Substitutions in a nanobody designed against a GIY-YIG domain-containing protein from Planctomycetota

Target sequence: MLQLRDTCVYIVKNNEDIVYIGITEDIDGARKTHVETDQQFTDVVAVTDDLTADQADQICADLMEDYVSSNGGDTPLYNN

Starting nanobody sequence: EVQLVESGGGLVQAGGSLRLSCVASGIDISYFKMAWYRQPPGNERDWVATIGLLIIRYADSVKGRFTVSRDNAKNTLYLQMNSLEPEDTATYYCWDRVDNIWGQGTLVTVSS

Modelled complex:
């Protein structure tokens, strides 16, 4: 039985800055949510193909860890 | 079952170059954090480089000389080593962080 692959890792960018890291089953819906919460951004980008939710969670956690390490211990602006 | 197989090691003169490969099976290495480590003779394993989804990091000792990359179609991780120094002599290992699996290693010997 194939595991369902419906989840991608995505980022929200304000120009060159990453301002959100997350997962979604619907990139267009995620974009709408970021617009509706009055966030300042230029791009919403899927950075993986569709994966299982568990895979997407792990990759997202790894990406967050990398971001935090590179940014003085801080999460992206809108992940607070 | 996950397996990682390194290759490309050998004897090279100082100033030379080598390209190491790590072929993965049993896991799709696309997007996952992978790393290279090395173990100089008689010493502990030292971190060399990590490749994540968007961020690549290098140990200070190899920065500017080594480049990590991956080819998702071949499920293979690479380490391009340039301007090699005798201090780079070591067995080089690739590492799968998710499963905590190491390859068997490939020996690099840099002669002066």
């Amino acid at each position: 039985m194939l595991q369902l692959r419906d989840t991608c890792v995505y980022i929200v960018k304000n120009n060159e800055d990453i301002v959100y890291i997350g997962i979604t089953e619907d990139i267009d819906g995620a974009r709408k949510t970021h617009v509706e919460t009055d966030q300042q951004f230029t791009d919403v980008v899927a950075v993986t193909d569709d994966l299982t939710a568990d895979q997407a969670d792990q990759i997202c956690a790894d990406l967050m860890e990398d971001y935090v390490s590179s940014n003085g211990g801080d999460t992206p602006l809108y992940n607070n | 079952e996950v397996q990682l197989v390194e290759s490309g090691g050998g004897l090279v003169q100082a100033g030379g170059s080598l390209r190491l490969s790590c072929v993965a099976s049993g896991i799709d290495i696309s997007y996952f954090k992978m790393a290279w480590y090395r173990q100089p003779p008689g010493n502990e394993r030292d971190w060399v480089a990590t490749i994540g989804l968007l961020i690549i990091r290098y140990a200070d000792s190899v920065k500017g000389r080594f480049t990590v990359s991956r080819d998702n179609a071949k499920n293979t991780l690479y380490l391009q080593m340039n301007s090699l120094e005798p201090e780079d002599t070591a067995t080089y290992y690739c590492w799968d962080r998710v499963d905590n699996i190491w390859g068997q290693g490939t020996l690099v010997t840099v002669s002066s």

The site centered on a helical stretch of the target from Q55 to S70, including hydrophobic I59 and L63 and acidic D62, E65 and D66. Nearby lay a loop (V47, T48, D49, L51) and strand residues I11, I18 and I21. Numbering is sequential along each chain, with no antibody scheme. All structures and binding effects here were computed, and none is an experimental finding.

In the starting binder's CDR1, Y31 lay against target T48, L51 and I59 and hydrogen bonded to D49, F32 rested on the helix, and K33 paired with E65 and D66. In CDR2, L53 and L54 met hydrophobic target residues including V47, while I55 and R57 reached D66. In CDR3, R97 formed salt bridges with target D62 and E65, and V98 touched Q58. Every substitution below was in the binder and was made on the best design so far.

The first mutant, F32Y with L53I, came out behind in the prediction. Binder F32 had covered target Q55, Q58 and I59, and L53 had touched V47, T48 and I59. The mutant could not be placed reliably, so neither the added hydroxyl nor the altered branching could be singled out.

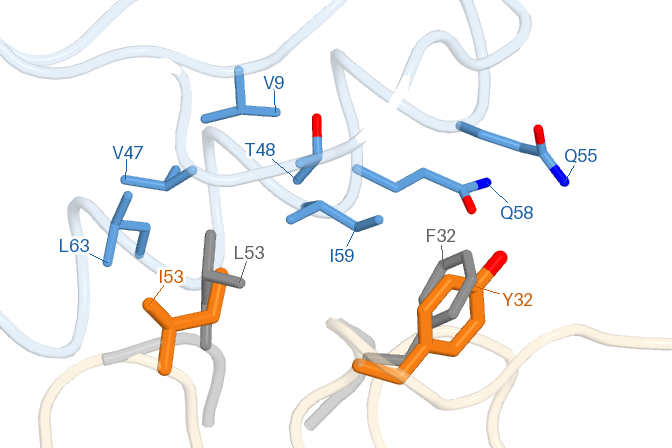
F32Y and L53I near target V47, T48, Q55, Q58 and I59, with old side chains gray, new ones orange and target residues blue. Only one of the repeated predictions is pictured each time, with dashes for its possible hydrogen bonds; the text counts only contacts that most of the models share.

F32R with K33R was predicted to be advantageous. Binder R32 gave up the phenylalanine's packing and found no stable partner. R33 kept the lysine's salt bridges to target E65 and D66, added one to D62 and hydrogen bonded to the D62 backbone. Arginine's broad guanidinium group plausibly suited this acidic cluster, although the substitutions were not separated. Binder L53 also gained target L63, and I55 gained Y67 and S70. Both arginines were carried forward.

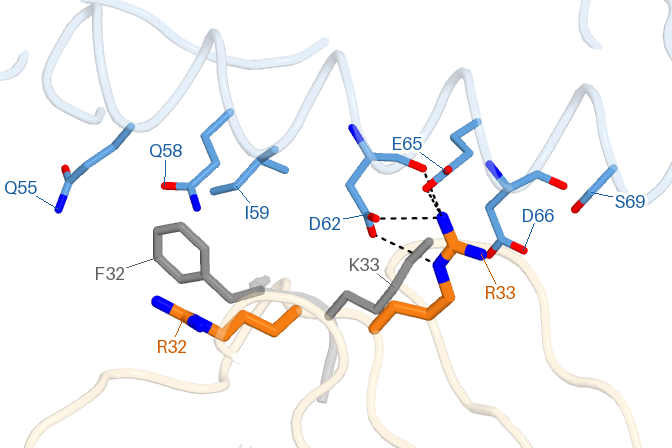
F32R and K33R beside target Q55, Q58, I59, D62, E65 and D66.

Y31Q with R97I underperformed badly in silico. It removed both the binder's aromatic contact with the target loop and R97's salt bridge to target E65. No trustworthy pose emerged to show which loss mattered more.

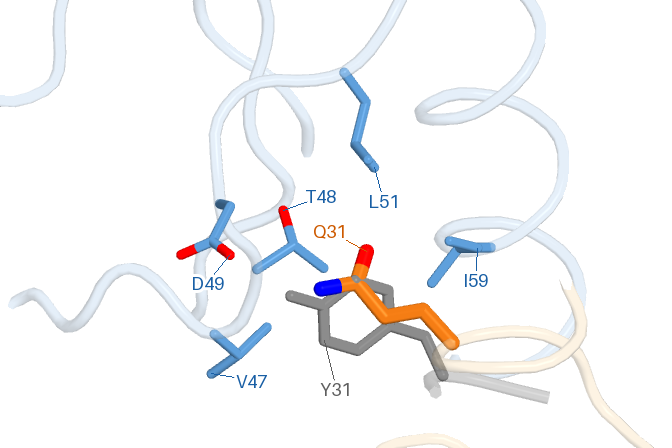
Y31Q near target T48, D49, L51 and I59.

With Y31F and R33T, the modelled interface deteriorated. Binder F31 still lay on the target loop but lost the hydrogen bonds to D49 and the contact with I59. T33 hydrogen bonded to target D62 and D66, but a neutral side chain cannot form salt bridges. Binder R97 picked up D66, apparently without making up the difference, and I55 lost its packing on the helix.

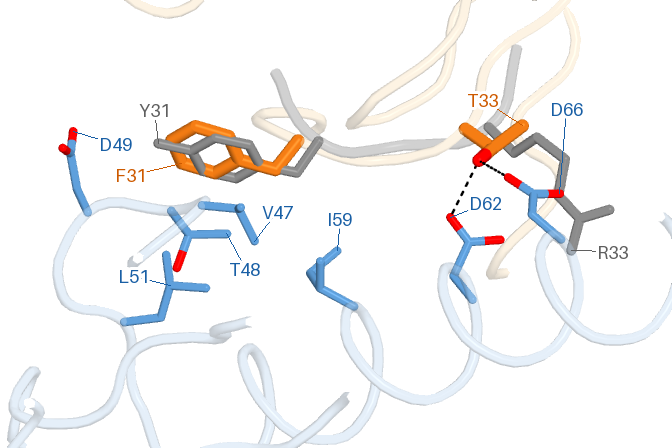
Y31F and R33T with target T48, D49, L51, D62 and D66.

L53W alone was predicted to be severely damaging. The binder's leucine had sat against target V47, T48 and L63, and the tryptophan version had no dependable pose. The large indole may not have fitted with the surrounding binder residues as they were.

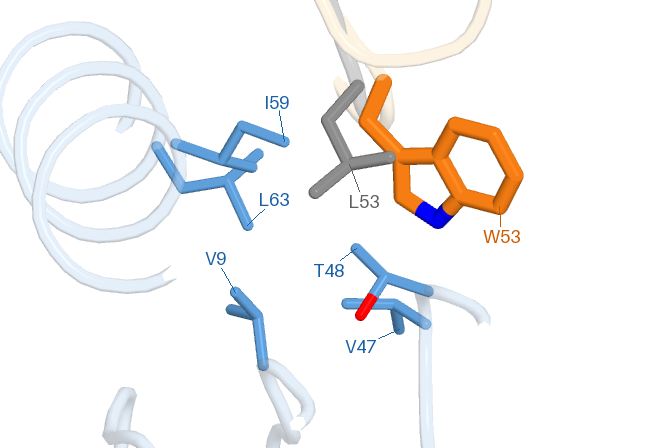
L53W near target V47, T48, I59 and L63.

Y31P together with L53W came out ahead in the prediction. The pose shifted, and binder P31 left the tyrosine's D49 hydrogen bonds behind to settle on target V47, T48 and L63, the leucine's former partners. W53 reached a hydrophobic patch of target I11, I18, I21 and L63. The backbones of binder W53 and L54 hydrogen bonded to target D66, while L54 left I11 and V47, and binder D28 ended up near the like-charged target D49.

Proline was the only difference from the previous mutant, so it made the tryptophan workable, perhaps by freeing space or reshaping CDR1. Both substitutions were kept.

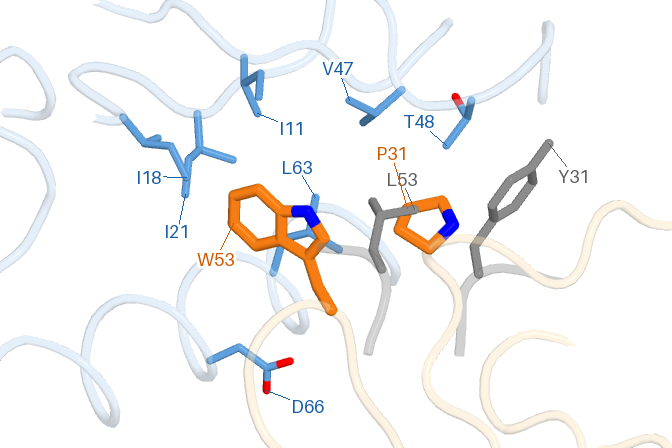
Y31P and L53W among target I11, I18, I21, V47, T48, L63 and D66.

W53I with I55K fell far behind in the prediction. Binder I53 touched target V47 and L63 but missed the strand residues. K55 traded packing on target D66 for a hydrogen bond to S70, and the backbone bonds from binder positions 53 and 54 to D66 disappeared. Losing both hydrophobic burial and backbone anchoring probably explained the drop.

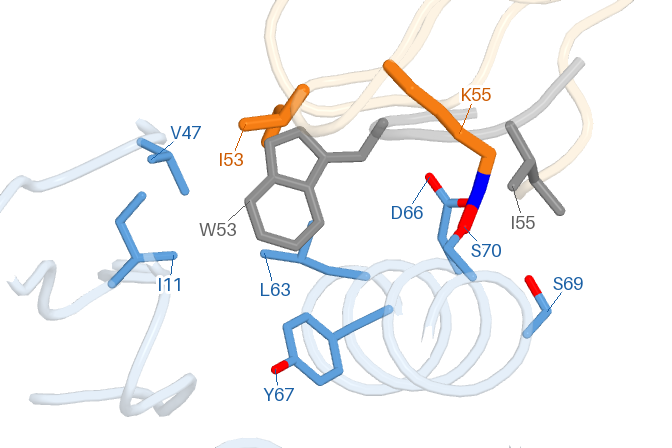
W53I and I55K with target I11, V47, L63, D66 and S70.

I55K with V98T was predicted to be highly damaging. Binder I55 had rested on target D66, and V98 on Q55, Q58 and I59. Both replacements were more polar, which may have spoiled that packing, but the pose was too uncertain to tell.

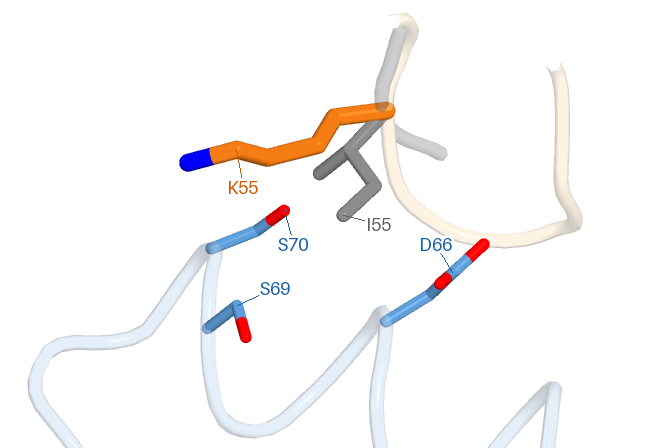
I55K near target D66, S69 and S70, with the mutant overlaid on the earlier pose.

S30Y with G52A also underperformed by a wide margin in silico. Binder S30 had only grazed target V47, and G52 had only grazed D66. With no credible pose, the contacts offered no explanation, though larger residues might have disturbed the binder's loops.

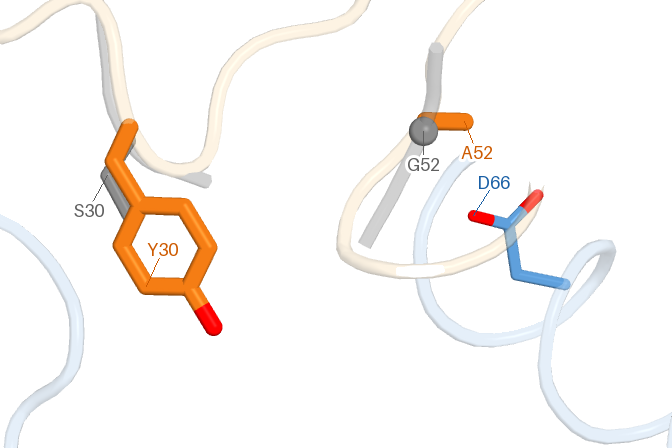
S30Y and G52A near target D66, with the mutant superimposed on the earlier pose.

The modelled interface deteriorated sharply with L54Y and R57Q. Binder Y54 kept the packing on target D66 and Y67 and added I18 and S70, but lost the backbone hydrogen bond to D66, while W53 lost target I21. Q57 gave up the arginine's faint contact with target S69. The bulkier ring may have nudged CDR2 out of place.

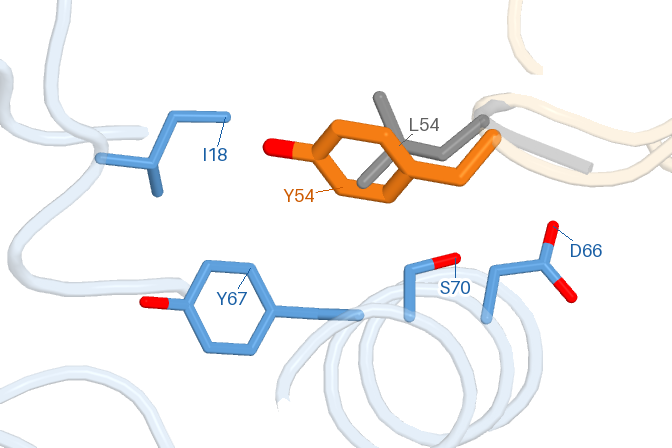
L54Y beside target I18, D66, Y67 and S70.

D28N outperformed the best design so far in silico. Binder D28 had placed a negative charge close to target D49, whereas the similarly sized, neutral asparagine hydrogen bonded to it. As a lone substitution, it suggested a benefit from turning repulsion into a polar contact. N28 was retained.

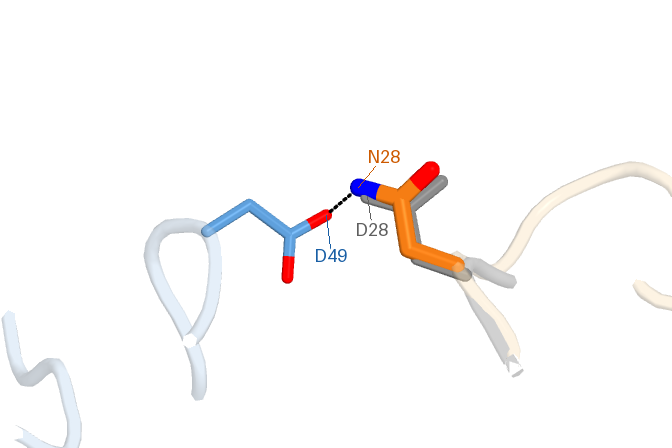
D28N next to target D49.

W53I with V98T came out behind in the prediction. Binder I53 kept its backbone bond to target D66 and lay on I59, D62 and L63, again falling short of the strand patch. T98 held target Q55 and I59 but lost Q58, and binder I55 lost a backbone bond to D66. Both isoleucine-for-tryptophan mutants thus pointed to the value of the indole's reach, though neither isolated it.

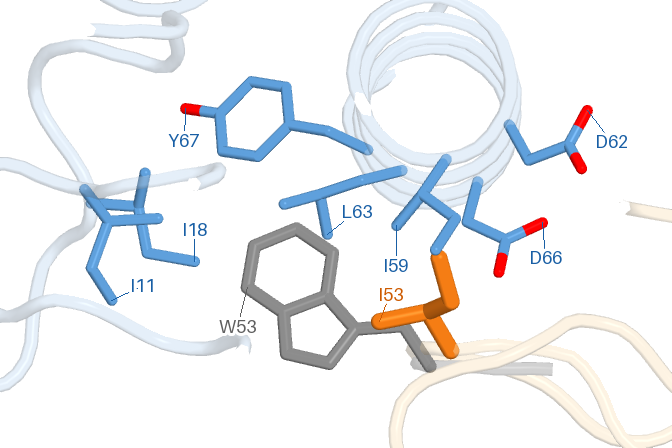
W53I with target I11, I18, I59, D62, L63 and D66.

S30R with R32Y was predicted to be very damaging. Binder R30, like the serine, hardly met target V47. Y32 extended beyond the arginine's contact with target I59 to T48, L51 and D49, much as the original Y31 had. Meanwhile, binder I55 lost its backbone bond to D66, and V98 lost Q55 and Q58. The gain at the target loop seemed to come at the expense of the helix.

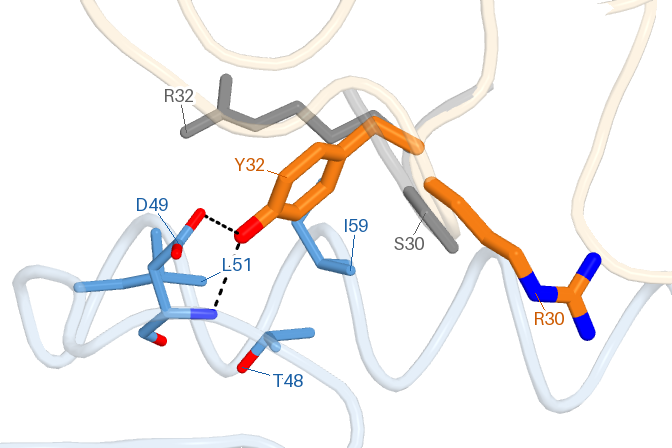
S30R and R32Y near target T48, D49, L51 and I59.

P31Q on its own finished far behind in the prediction. Binder P31 had nestled against target V47, T48 and L63, and the mutant had no reliable pose. A flexible, polar glutamine presumably supplied neither the compact nonpolar surface nor the backbone constraint of proline.

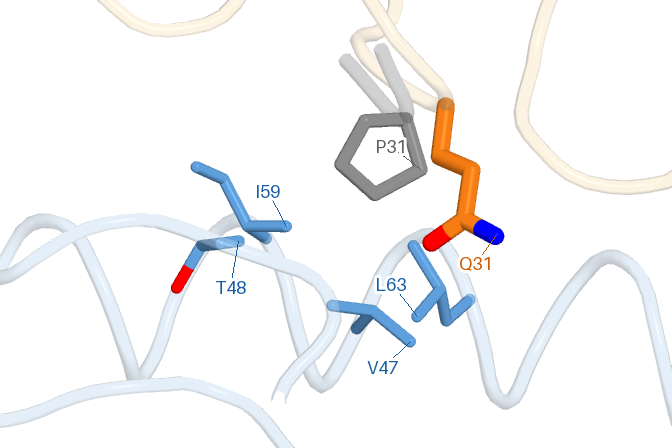
P31Q near target V47, T48 and L63, with the mutant overlaid on the earlier pose.

S30H with P31R underperformed heavily in silico. It enlarged binder S30, at the edge of target V47, and put a long, charged side chain where proline had met a largely nonpolar surface. The placement was again uncertain, but the result was consistent with P31Q.

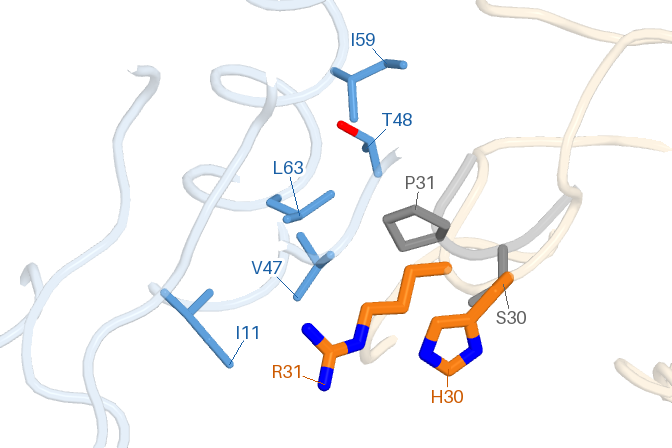
S30H and P31R near target V47, T48 and L63, with the mutant superimposed on the earlier pose.

With S30D and R33K, the modelled interface deteriorated greatly. Binder D30 made no lasting contact. K33 kept salt bridges to target D62 and D66 but lost E65 and the hydrogen bond to the D62 backbone, and binder R97 and V98 lost some packing on the helix. Lysine appeared to cover the acidic cluster less fully, though D30 may have contributed.

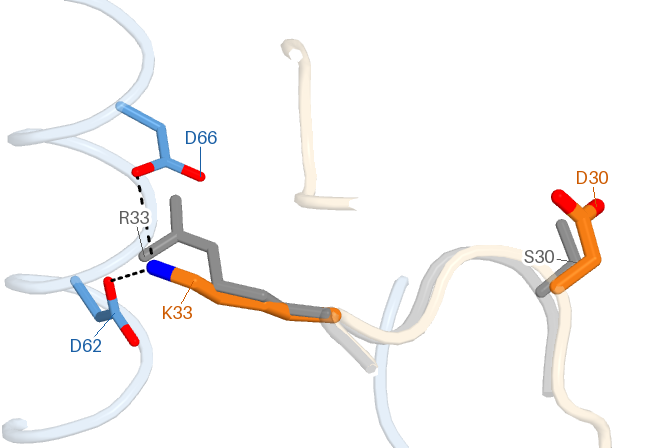
S30D and R33K with target D62 and D66, the earlier binder overlaid on the new pose.

The best design overall carried D28N, Y31P, F32R, K33R and L53W. It came out far ahead of the start in the prediction, with a confidently modelled interface.

Final nanobody sequence: EVQLVESGGGLVQAGGSLRLSCVASGINISPRRMAWYRQPPGNERDWVATIGWLIIRYADSVKGRFTVSRDNAKNTLYLQMNSLEPEDTATYYCWDRVDNIWGQGTLVTVSS

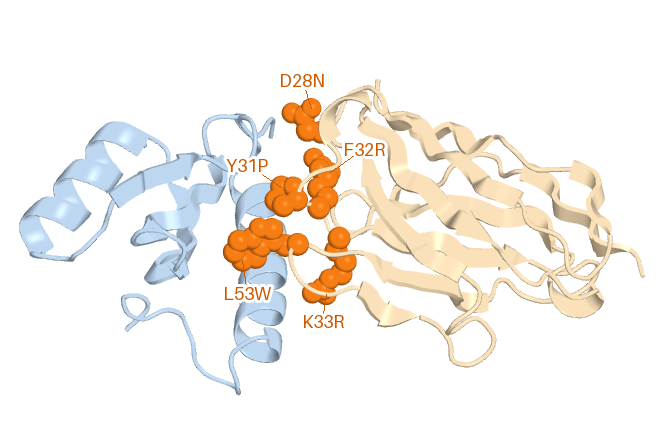
The final complex, with the target pale blue, the binder pale orange and side chains that differ from the start as orange spheres.

The predictions favored a binder that combined hydrophobic packing with positive charge. Tryptophan at binder position 53 covered target I11, I18, I21 and L63, and proline at 31 fitted V47, T48 and L63. Arginine at 33 engaged the acidic D62, E65 and D66, with R97 also pairing with D62, and neutral asparagine at 28 suited D49. The backbone of binder residues 53 to 55 held target D66, with leucine at 54 and isoleucine at 55 packing alongside. Binder R32 and V98 rested on target I59, and D99 hydrogen bonded to Q55.

The predictions argued against an acid facing target D49, a long polar residue at binder position 31, and tryptophan at 53 with tyrosine still at 31. Mutants that replaced binder S30, R33, L54, I55 or V98 also fell behind, although always with a second substitution that could share the blame. Extra contacts were not predicted to help where they coincided with a lost backbone bond to target D66.